# A nanobody against a Thoeris anti-defense 2-like protein

The target was a Thoeris anti-defense 2-like domain-containing protein, possibly represented here by a single domain, and the binder was a 114-residue nanobody.

Target sequence: MNIQEATKLAVEKGLCITRTGDELYKFMRIKPTDTPDCCIVFPSPEYERIAGKKISPGKRWNPKAEDLLADDWIVIGLET

Starting nanobody: QVQLQESGGGLVQAGGSLRLSCAASGSLSDIDILGWYRQAPGKQREFVAISIYTREMYAGSVKGRFTISRDNAKNTVYLQMNSLEPEDTAVYYCNVFQNFQRYWGQGTQVTVSA

Here is the predicted structure of the unmutated complex.
Amino acid sequence: MNIQEATKLAVEKGLCITRTGDELYKFMRIKPTDTPDCCIVFPSPEYERIAGKKISPGKRWNPKAEDLLADDWIVIGLET
Amino acid sequence: QVQLQESGGGLVQAGGSLRLSCAASGSLSDIDILGWYRQAPGKQREFVAISIYTREMYAGSVKGRFTISRDNAKNTVYLQMNSLEPEDTAVYYCNVFQNFQRYWGQGTQVTVSA
Repeated sequence: MNIQEATKLAVEKGLCITRTGDELYKFMRIKPTDTPDCCIVFPSPEYERIAGKKISPGKRWNPKAEDLLADDWIVIGLET
Repeated sequence: QVQLQESGGGLVQAGGSLRLSCAASGSLSDIDILGWYRQAPGKQREFVAISIYTREMYAGSVKGRFTISRDNAKNTVYLQMNSLEPEDTAVYYCNVFQNFQRYWGQGTQVTVSA
């Protein structure tokens, strides 16, 4: 789905989004919010497992145009 | 901010080898995830290799032929490419992921002739 569709569903269900067409996105989960923190980037469980430690989330995710235009967005935690 | 500059590309015959380098302007010791991607003309950019801590992940098409490595003392990421095929022809980009920010290099051309 596109980012707009994924974001609508994620906000509705309190979930995160990620991309499937880029291996880096296995390590990040993006929570869209309407707060001053904007979209918050969390480490995935796999990232923390490999790191062997907790990793602090990043506030105010800065997408590039390619991320905004991507059609490989999914909502994490939905059964398909 | 991390700035990246790739080098080591060029023209090589099929079956040959190249070693790509990616010099970083910041310390690599603070960078959790390093990667190489490539883009052939008219194709989407594709994943080649990622190094995350002690794990390495490779695209199926390059597994066993390519090796990613890093030298934190030299602030350099490497991609050793062996048994090159014409299908490996592309612009190769290094990529780092630090503090949830992705940084790209400018790319280096690799051309593998038959």

Residues are numbered sequentially along each chain, without an antibody numbering scheme.

The site on the target combined helical residues (Leu24, Phe27, Tyr47, Ile50, Ala51), nonpolar strand residues (Met28, Val41, Phe42, Pro43) and a loop including Lys53 through Gly58. It also held acidic groups, among them Asp22, Glu23 and Glu66. The starting nanobody met this surface with all three complementarity-determining regions (CDRs) and part of its framework. All structures and effects on binding were computed predictions, not measurements.

## D32V/M57R

Introducing D32V/M57R produced no appreciable shift in predicted binding. In CDR1, Val32 gave up the aspartate's hydrogen bond and packing with target Tyr47. In CDR2, Arg57 replaced a marginally engaged methionine and formed salt bridges to target Glu23 and Glu46, but lay near the like-charged target Lys26. Gains and losses may have cancelled, and the starting design remained the current lead.

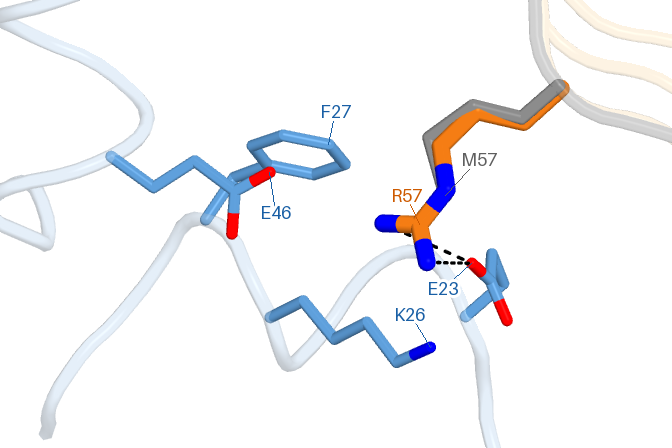
M57R beside target Glu23, Lys26, Phe27 and Glu46, with the old side chain gray, the new one orange and target residues blue. Only one of the repeated predictions is pictured each time, with dashes for its possible hydrogen bonds; the discussion ignores those that don't recur across predictions.

## F100W

Placed in the current lead, F100W appeared favorable to predicted binding. Phe100 of CDR3 had rested against target Val41, Phe42, Pro43, Ile55, Pro57 and Gly58. Tryptophan kept these contacts, reached target Met28 and Tyr47, and hydrogen-bonded to the backbone of target Ser56. The indole offers a broader surface and an NH donor, which probably explained the gain. The substitution was carried forward.

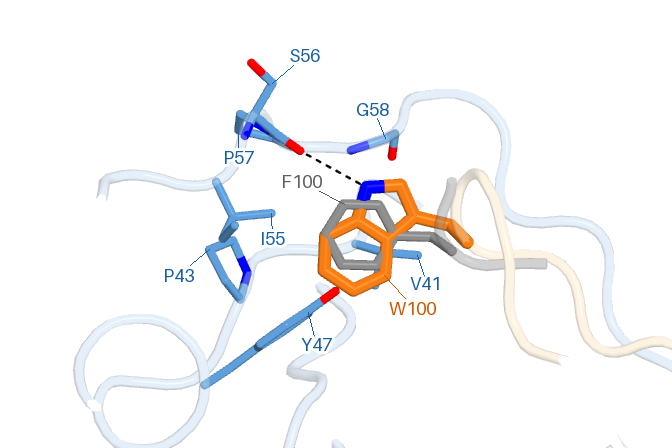
F100W among target Val41, Pro43, Tyr47 and Ile55 through Gly58.

## I52V

The model indicated that I52V left the strength of the interface essentially intact. Valine at this CDR2 position touched target Phe27, Tyr47 and Ile50, as isoleucine had, suggesting that the extra carbon was dispensable. The current lead was retained.

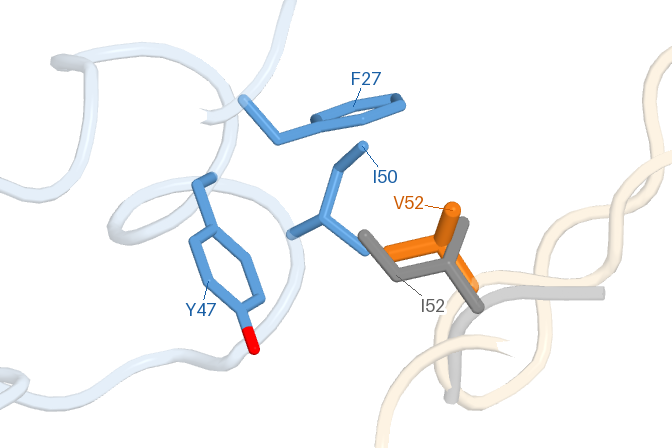
I52V beside target Phe27, Tyr47 and Ile50.

## R55H/F97L

Against the target, the R55H/F97L mutant was predicted to outperform the current lead. His55 in CDR2 preserved the contact with target Ile50, and Leu97 in CDR3 those with target Leu24 and Met28. Framework Tyr37 gained a hydrogen bond to the backbone of target Leu24, while some packing was lost elsewhere. The contacts offered no clear explanation, and neither substitution could be credited alone. Both were carried forward.

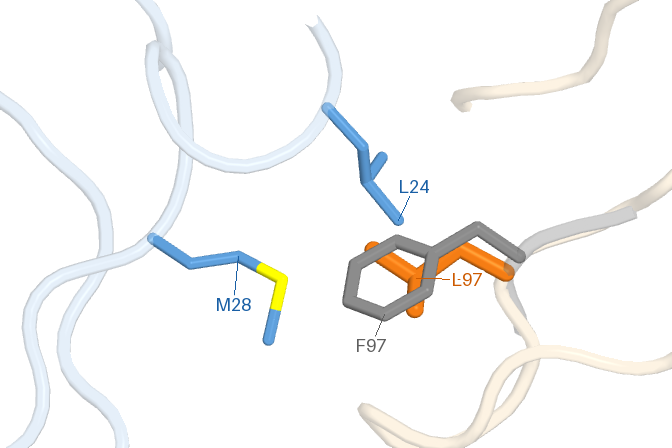
F97L beside target Leu24 and Met28.

## I31D/I52V

On computational assessment, I31D/I52V seemed to help binding. Ile31 in CDR1 had made no lasting contact, whereas Asp31 formed a salt bridge with target Lys53 and a backbone hydrogen bond with target Tyr47, which binder Asp32 released. Val52 preserved the isoleucine's contacts. Because I52V alone had been neutral, the new charge pair was the likelier source of the gain. This mutant became the current lead.

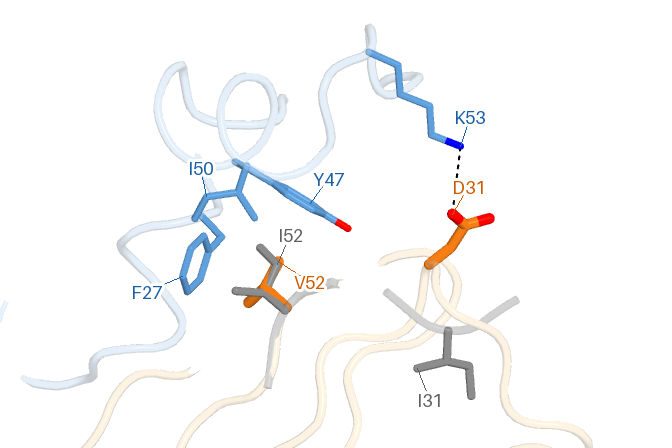
I31D and I52V with target Phe27, Tyr47, Ile50 and Lys53.

## N95I/R102Y

According to the model, N95I/R102Y probably impaired recognition severely. Arg102 in CDR3 had made a salt bridge to target Asp22 and a backbone hydrogen bond to target Lys64. Tyrosine lost both, keeping only the contact with target Leu24. Binder Ile95 also settled against that leucine, which asparagine had only grazed, but nonpolar contact apparently could not replace the polar interactions.

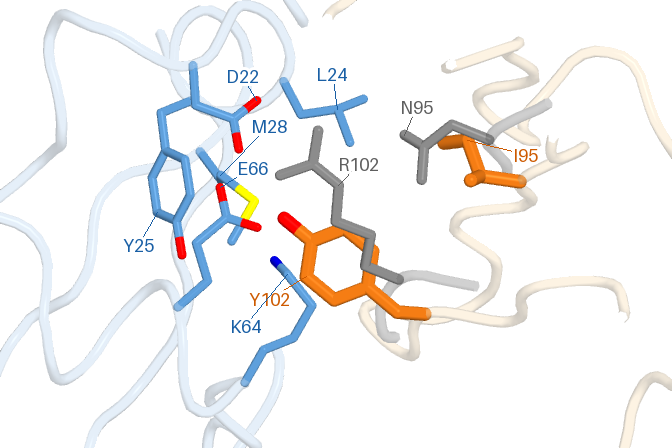
N95I and R102Y near target Asp22, Leu24, Lys64 and Glu66.

## I33V/R102D

Introducing I33V/R102D brought a steep decline in predicted binding. The mutant could not be placed reliably on the target, so its contacts were unknown. Ile33 in CDR1 had touched target Leu24, Phe27 and Tyr47, and shortening it may have contributed. Replacing binder Arg102 with an acid would also be expected to repel target Asp22.

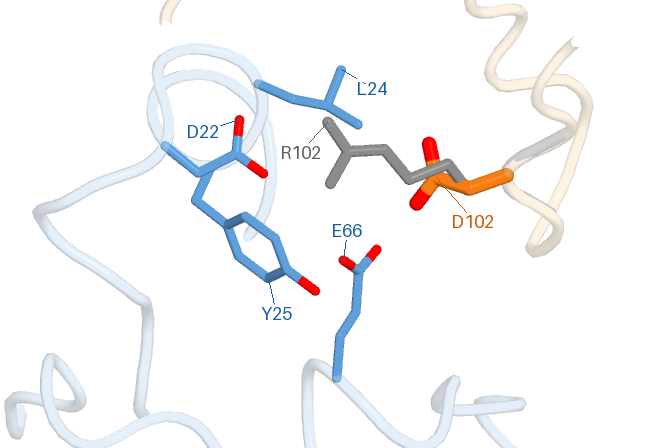
R102D, laid onto the earlier design's pose, near target Asp22, Leu24, Tyr25 and Glu66.

## W100F/Q101E

In the current lead, W100F/Q101E appeared unfavorable to modelled binding. Binder Phe100 still packed extensively but could not donate the hydrogen bond to target Ser56. Its neighbor Glu101 gained a hydrogen bond to target Asn62, which glutamine had only brushed. The result fitted a role for the indole NH, although the added charge may also have mattered.

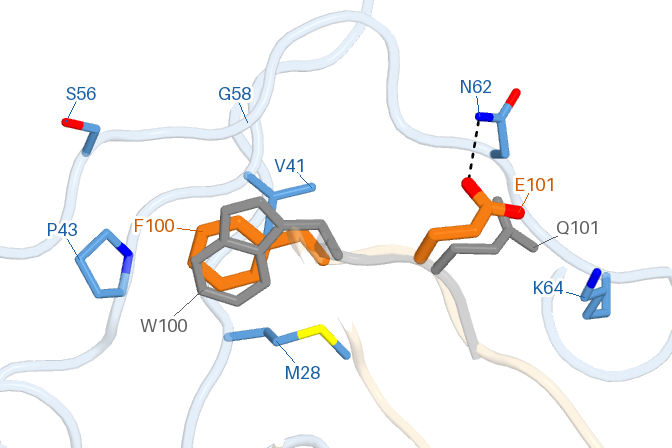
W100F and Q101E near target Met28, Val41, Ser56, Asn62 and Lys64.

## Y53D

The model indicated that Y53D weakened the interface. Tyr53 in CDR2 had lain against target Ile50 and Ala51, which aspartate scarcely reached. A short, charged side chain was presumably a poor match for this nonpolar helical surface.

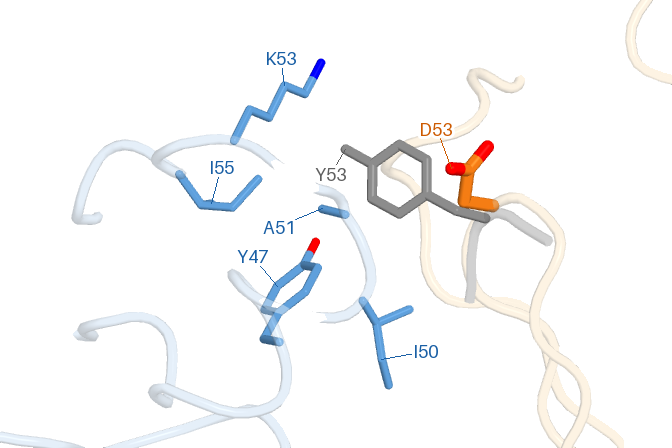
Y53D near target Tyr47, Ile50, Ala51 and Lys53.

## I33V/R102K

The I33V/R102K mutant was predicted to perform worse than the current lead. Binder Val33 kept the isoleucine's partners. Lys102 formed salt bridges with target Asp22, Glu66 and Asp67 but lacked the backbone hydrogen bond to target Lys64, and binder Tyr37 lost its hold on target Asp22. Additional charge pairs thus did not guarantee improvement, though neither substitution was tested alone.

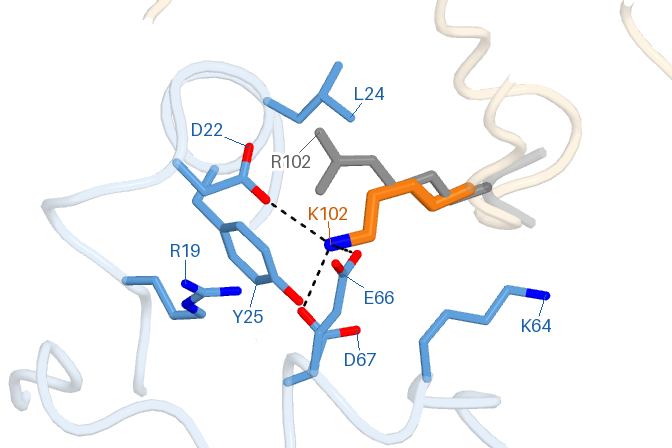
R102K among target Arg19, Asp22, Lys64, Glu66 and Asp67.

## I50R/W100L

In the calculations, I50R/W100L seemed to hurt binding badly. Binder Leu100 lost the hydrogen bond to target Ser56 and the packing against target Met28 and Gly58. In CDR2, Arg50 turned the isoleucine's contact with target Glu23 into a salt bridge but approached target Lys26. Both poorer packing and charge repulsion could have contributed.

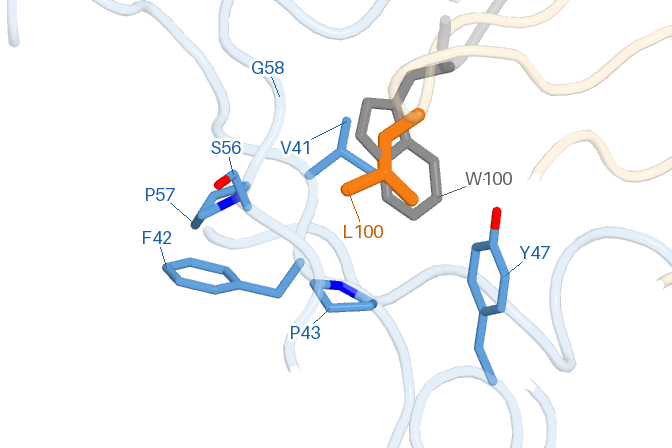
W100L near target Val41, Phe42, Pro43, Tyr47 and Ser56.

## D31W/I50Y

By the model's account, D31W/I50Y probably caused a large loss of recognition. Binder Trp31 kept the backbone hydrogen bond to target Tyr47 but exchanged the salt bridge for packing against target Ala51 and Lys53. Binder Tyr50 touched target Glu23 and Phe27, as isoleucine had. The lost charge pair and the added bulk were both plausible causes.

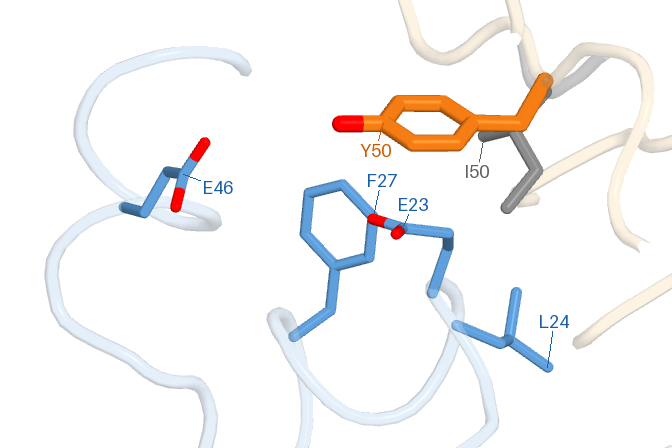
I50Y near target Glu23, Leu24, Phe27 and Glu46.

## V52I

Introducing V52I left predicted binding about where it was. The restored isoleucine met the same target residues as valine: Phe27, Tyr47 and Ile50. This reversion supported binder Asp31 as the source of the earlier I31D/I52V gain. The current lead kept Val52.

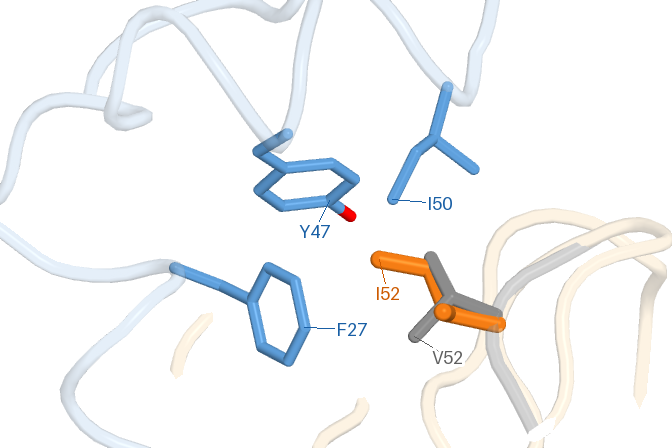
V52I beside target Phe27, Tyr47 and Ile50.

## W100H/R102K

Placed in the current lead, W100H/R102K appeared strongly unfavorable to predicted binding. Binder His100 preserved the hydrogen bond to target Ser56 but lost target Met28, Phe42, Pro43 and Tyr47. Lys102 again added salt bridges while losing the bond to target Lys64. Although the two effects were inseparable, the result suggested that binder position 100 needed a large ring as well as a donor.

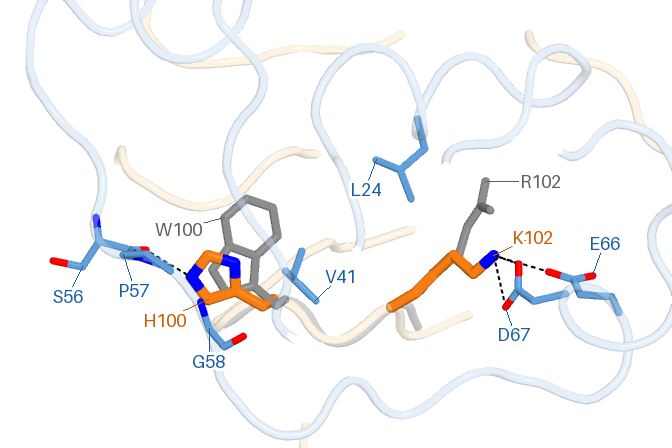
W100H and R102K near target Leu24, Val41, Ser56, Glu66 and Asp67.

## D31I/V52L

The model indicated a weaker interface for D31I/V52L. Binder Ile31 lost the aspartate's interactions with target Lys53 and Tyr47, although binder Asp32 returned to that tyrosine. Leu52 retained the valine's partners. The missing salt bridge was a likely cause, but an effect of leucine's different shape could not be excluded.

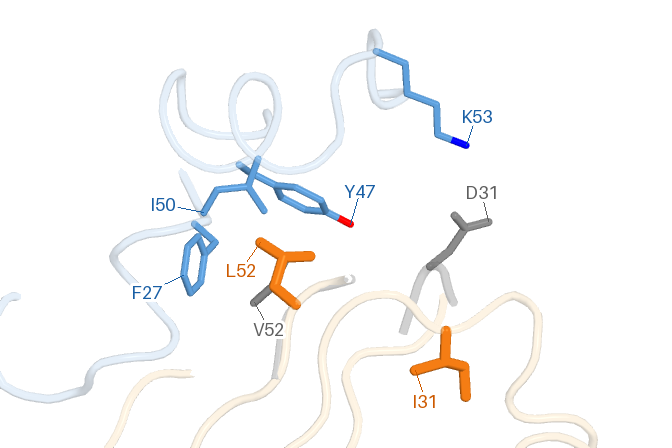
D31I and V52L with target Phe27, Tyr47, Ile50 and Lys53.

## D31P/Y53L

Against the target, the D31P/Y53L mutant was computed to fare worse than the current lead. Binder Pro31 retained the backbone hydrogen bond to target Tyr47 but could not pair with target Lys53. Leu53 still touched target Ile50 and Ala51, while binder Arg102 lost its bond to target Lys64. The decline could not be assigned to either substitution.

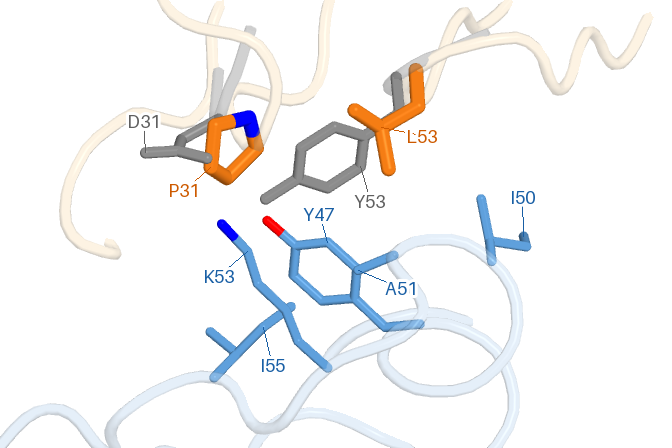
D31P and Y53L near target Tyr47, Ile50, Ala51 and Lys53.

## Y53P

As modelled, Y53P seemed to hurt binding. Proline kept the tyrosine's contact with target Ala51 but lost target Ile50, and binder Val52 disengaged from target Tyr47 and Ile50. The constrained proline backbone may have reshaped CDR2, and a new hydrogen bond from binder Thr54 to the backbone of target Ile50 apparently did not compensate.

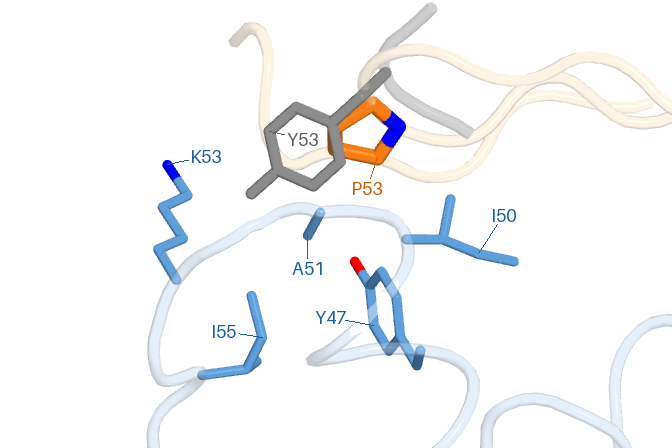
Y53P near target Tyr47, Ile50 and Ala51.

## D31N/Y53L

According to the model, D31N/Y53L probably impaired recognition. Binder Asn31, similar in size to aspartate but neutral, kept the backbone hydrogen bond to target Tyr47 and lost the salt bridge to target Lys53. Leu53 again touched target Ile50 and Ala51. This was consistent with a need for the charge, though removal of the aromatic ring may have shared the blame.

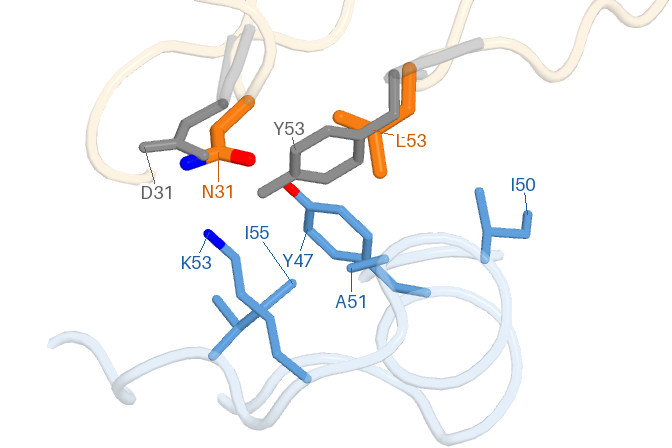
D31N and Y53L near target Tyr47, Ile50, Ala51 and Lys53.

## The final design and the target's preferences

The best design was I31D/I52V/R55H/F97L/F100W. Its interface was modelled with confidence, and it was predicted to bind far better than the starting nanobody.

Final sequence: QVQLQESGGGLVQAGGSLRLSCAASGSLSDDDILGWYRQAPGKQREFVAISVYTHEMYAGSVKGRFTISRDNAKNTVYLQMNSLEPEDTAVYYCNVLQNWQRYWGQGTQVTVSA

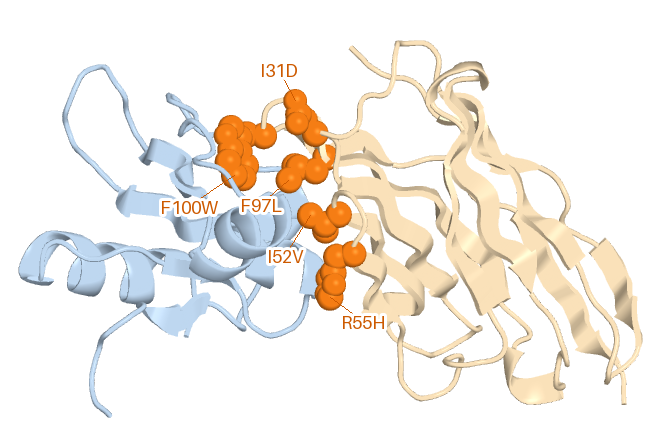
The final complex, with the target pale blue, the binder pale orange and side chains that differ from the start as orange spheres.

The predictions most directly favored two aromatic residues on the binder. Trp100 combined broad packing over the target's nonpolar strand residues with a hydrogen bond to the backbone of target Ser56, and Tyr53 covered target Ile50 and Ala51. They also favored two charge pairs, binder Asp31 with target Lys53 and binder Arg102 with target Asp22, although the arginine was only ever changed alongside another residue. Binder position 52 accepted valine or isoleucine about equally, and His55 and Leu97 were favored as a pair.

On the same evidence, a binder should avoid smaller side chains at position 100 and aspartate or proline at 53. With less certainty, because the substitutions came in pairs, the predictions also argued against removing the negative charge at 31, replacing Arg102 even with lysine, or putting arginine or tyrosine in place of binder Ile50.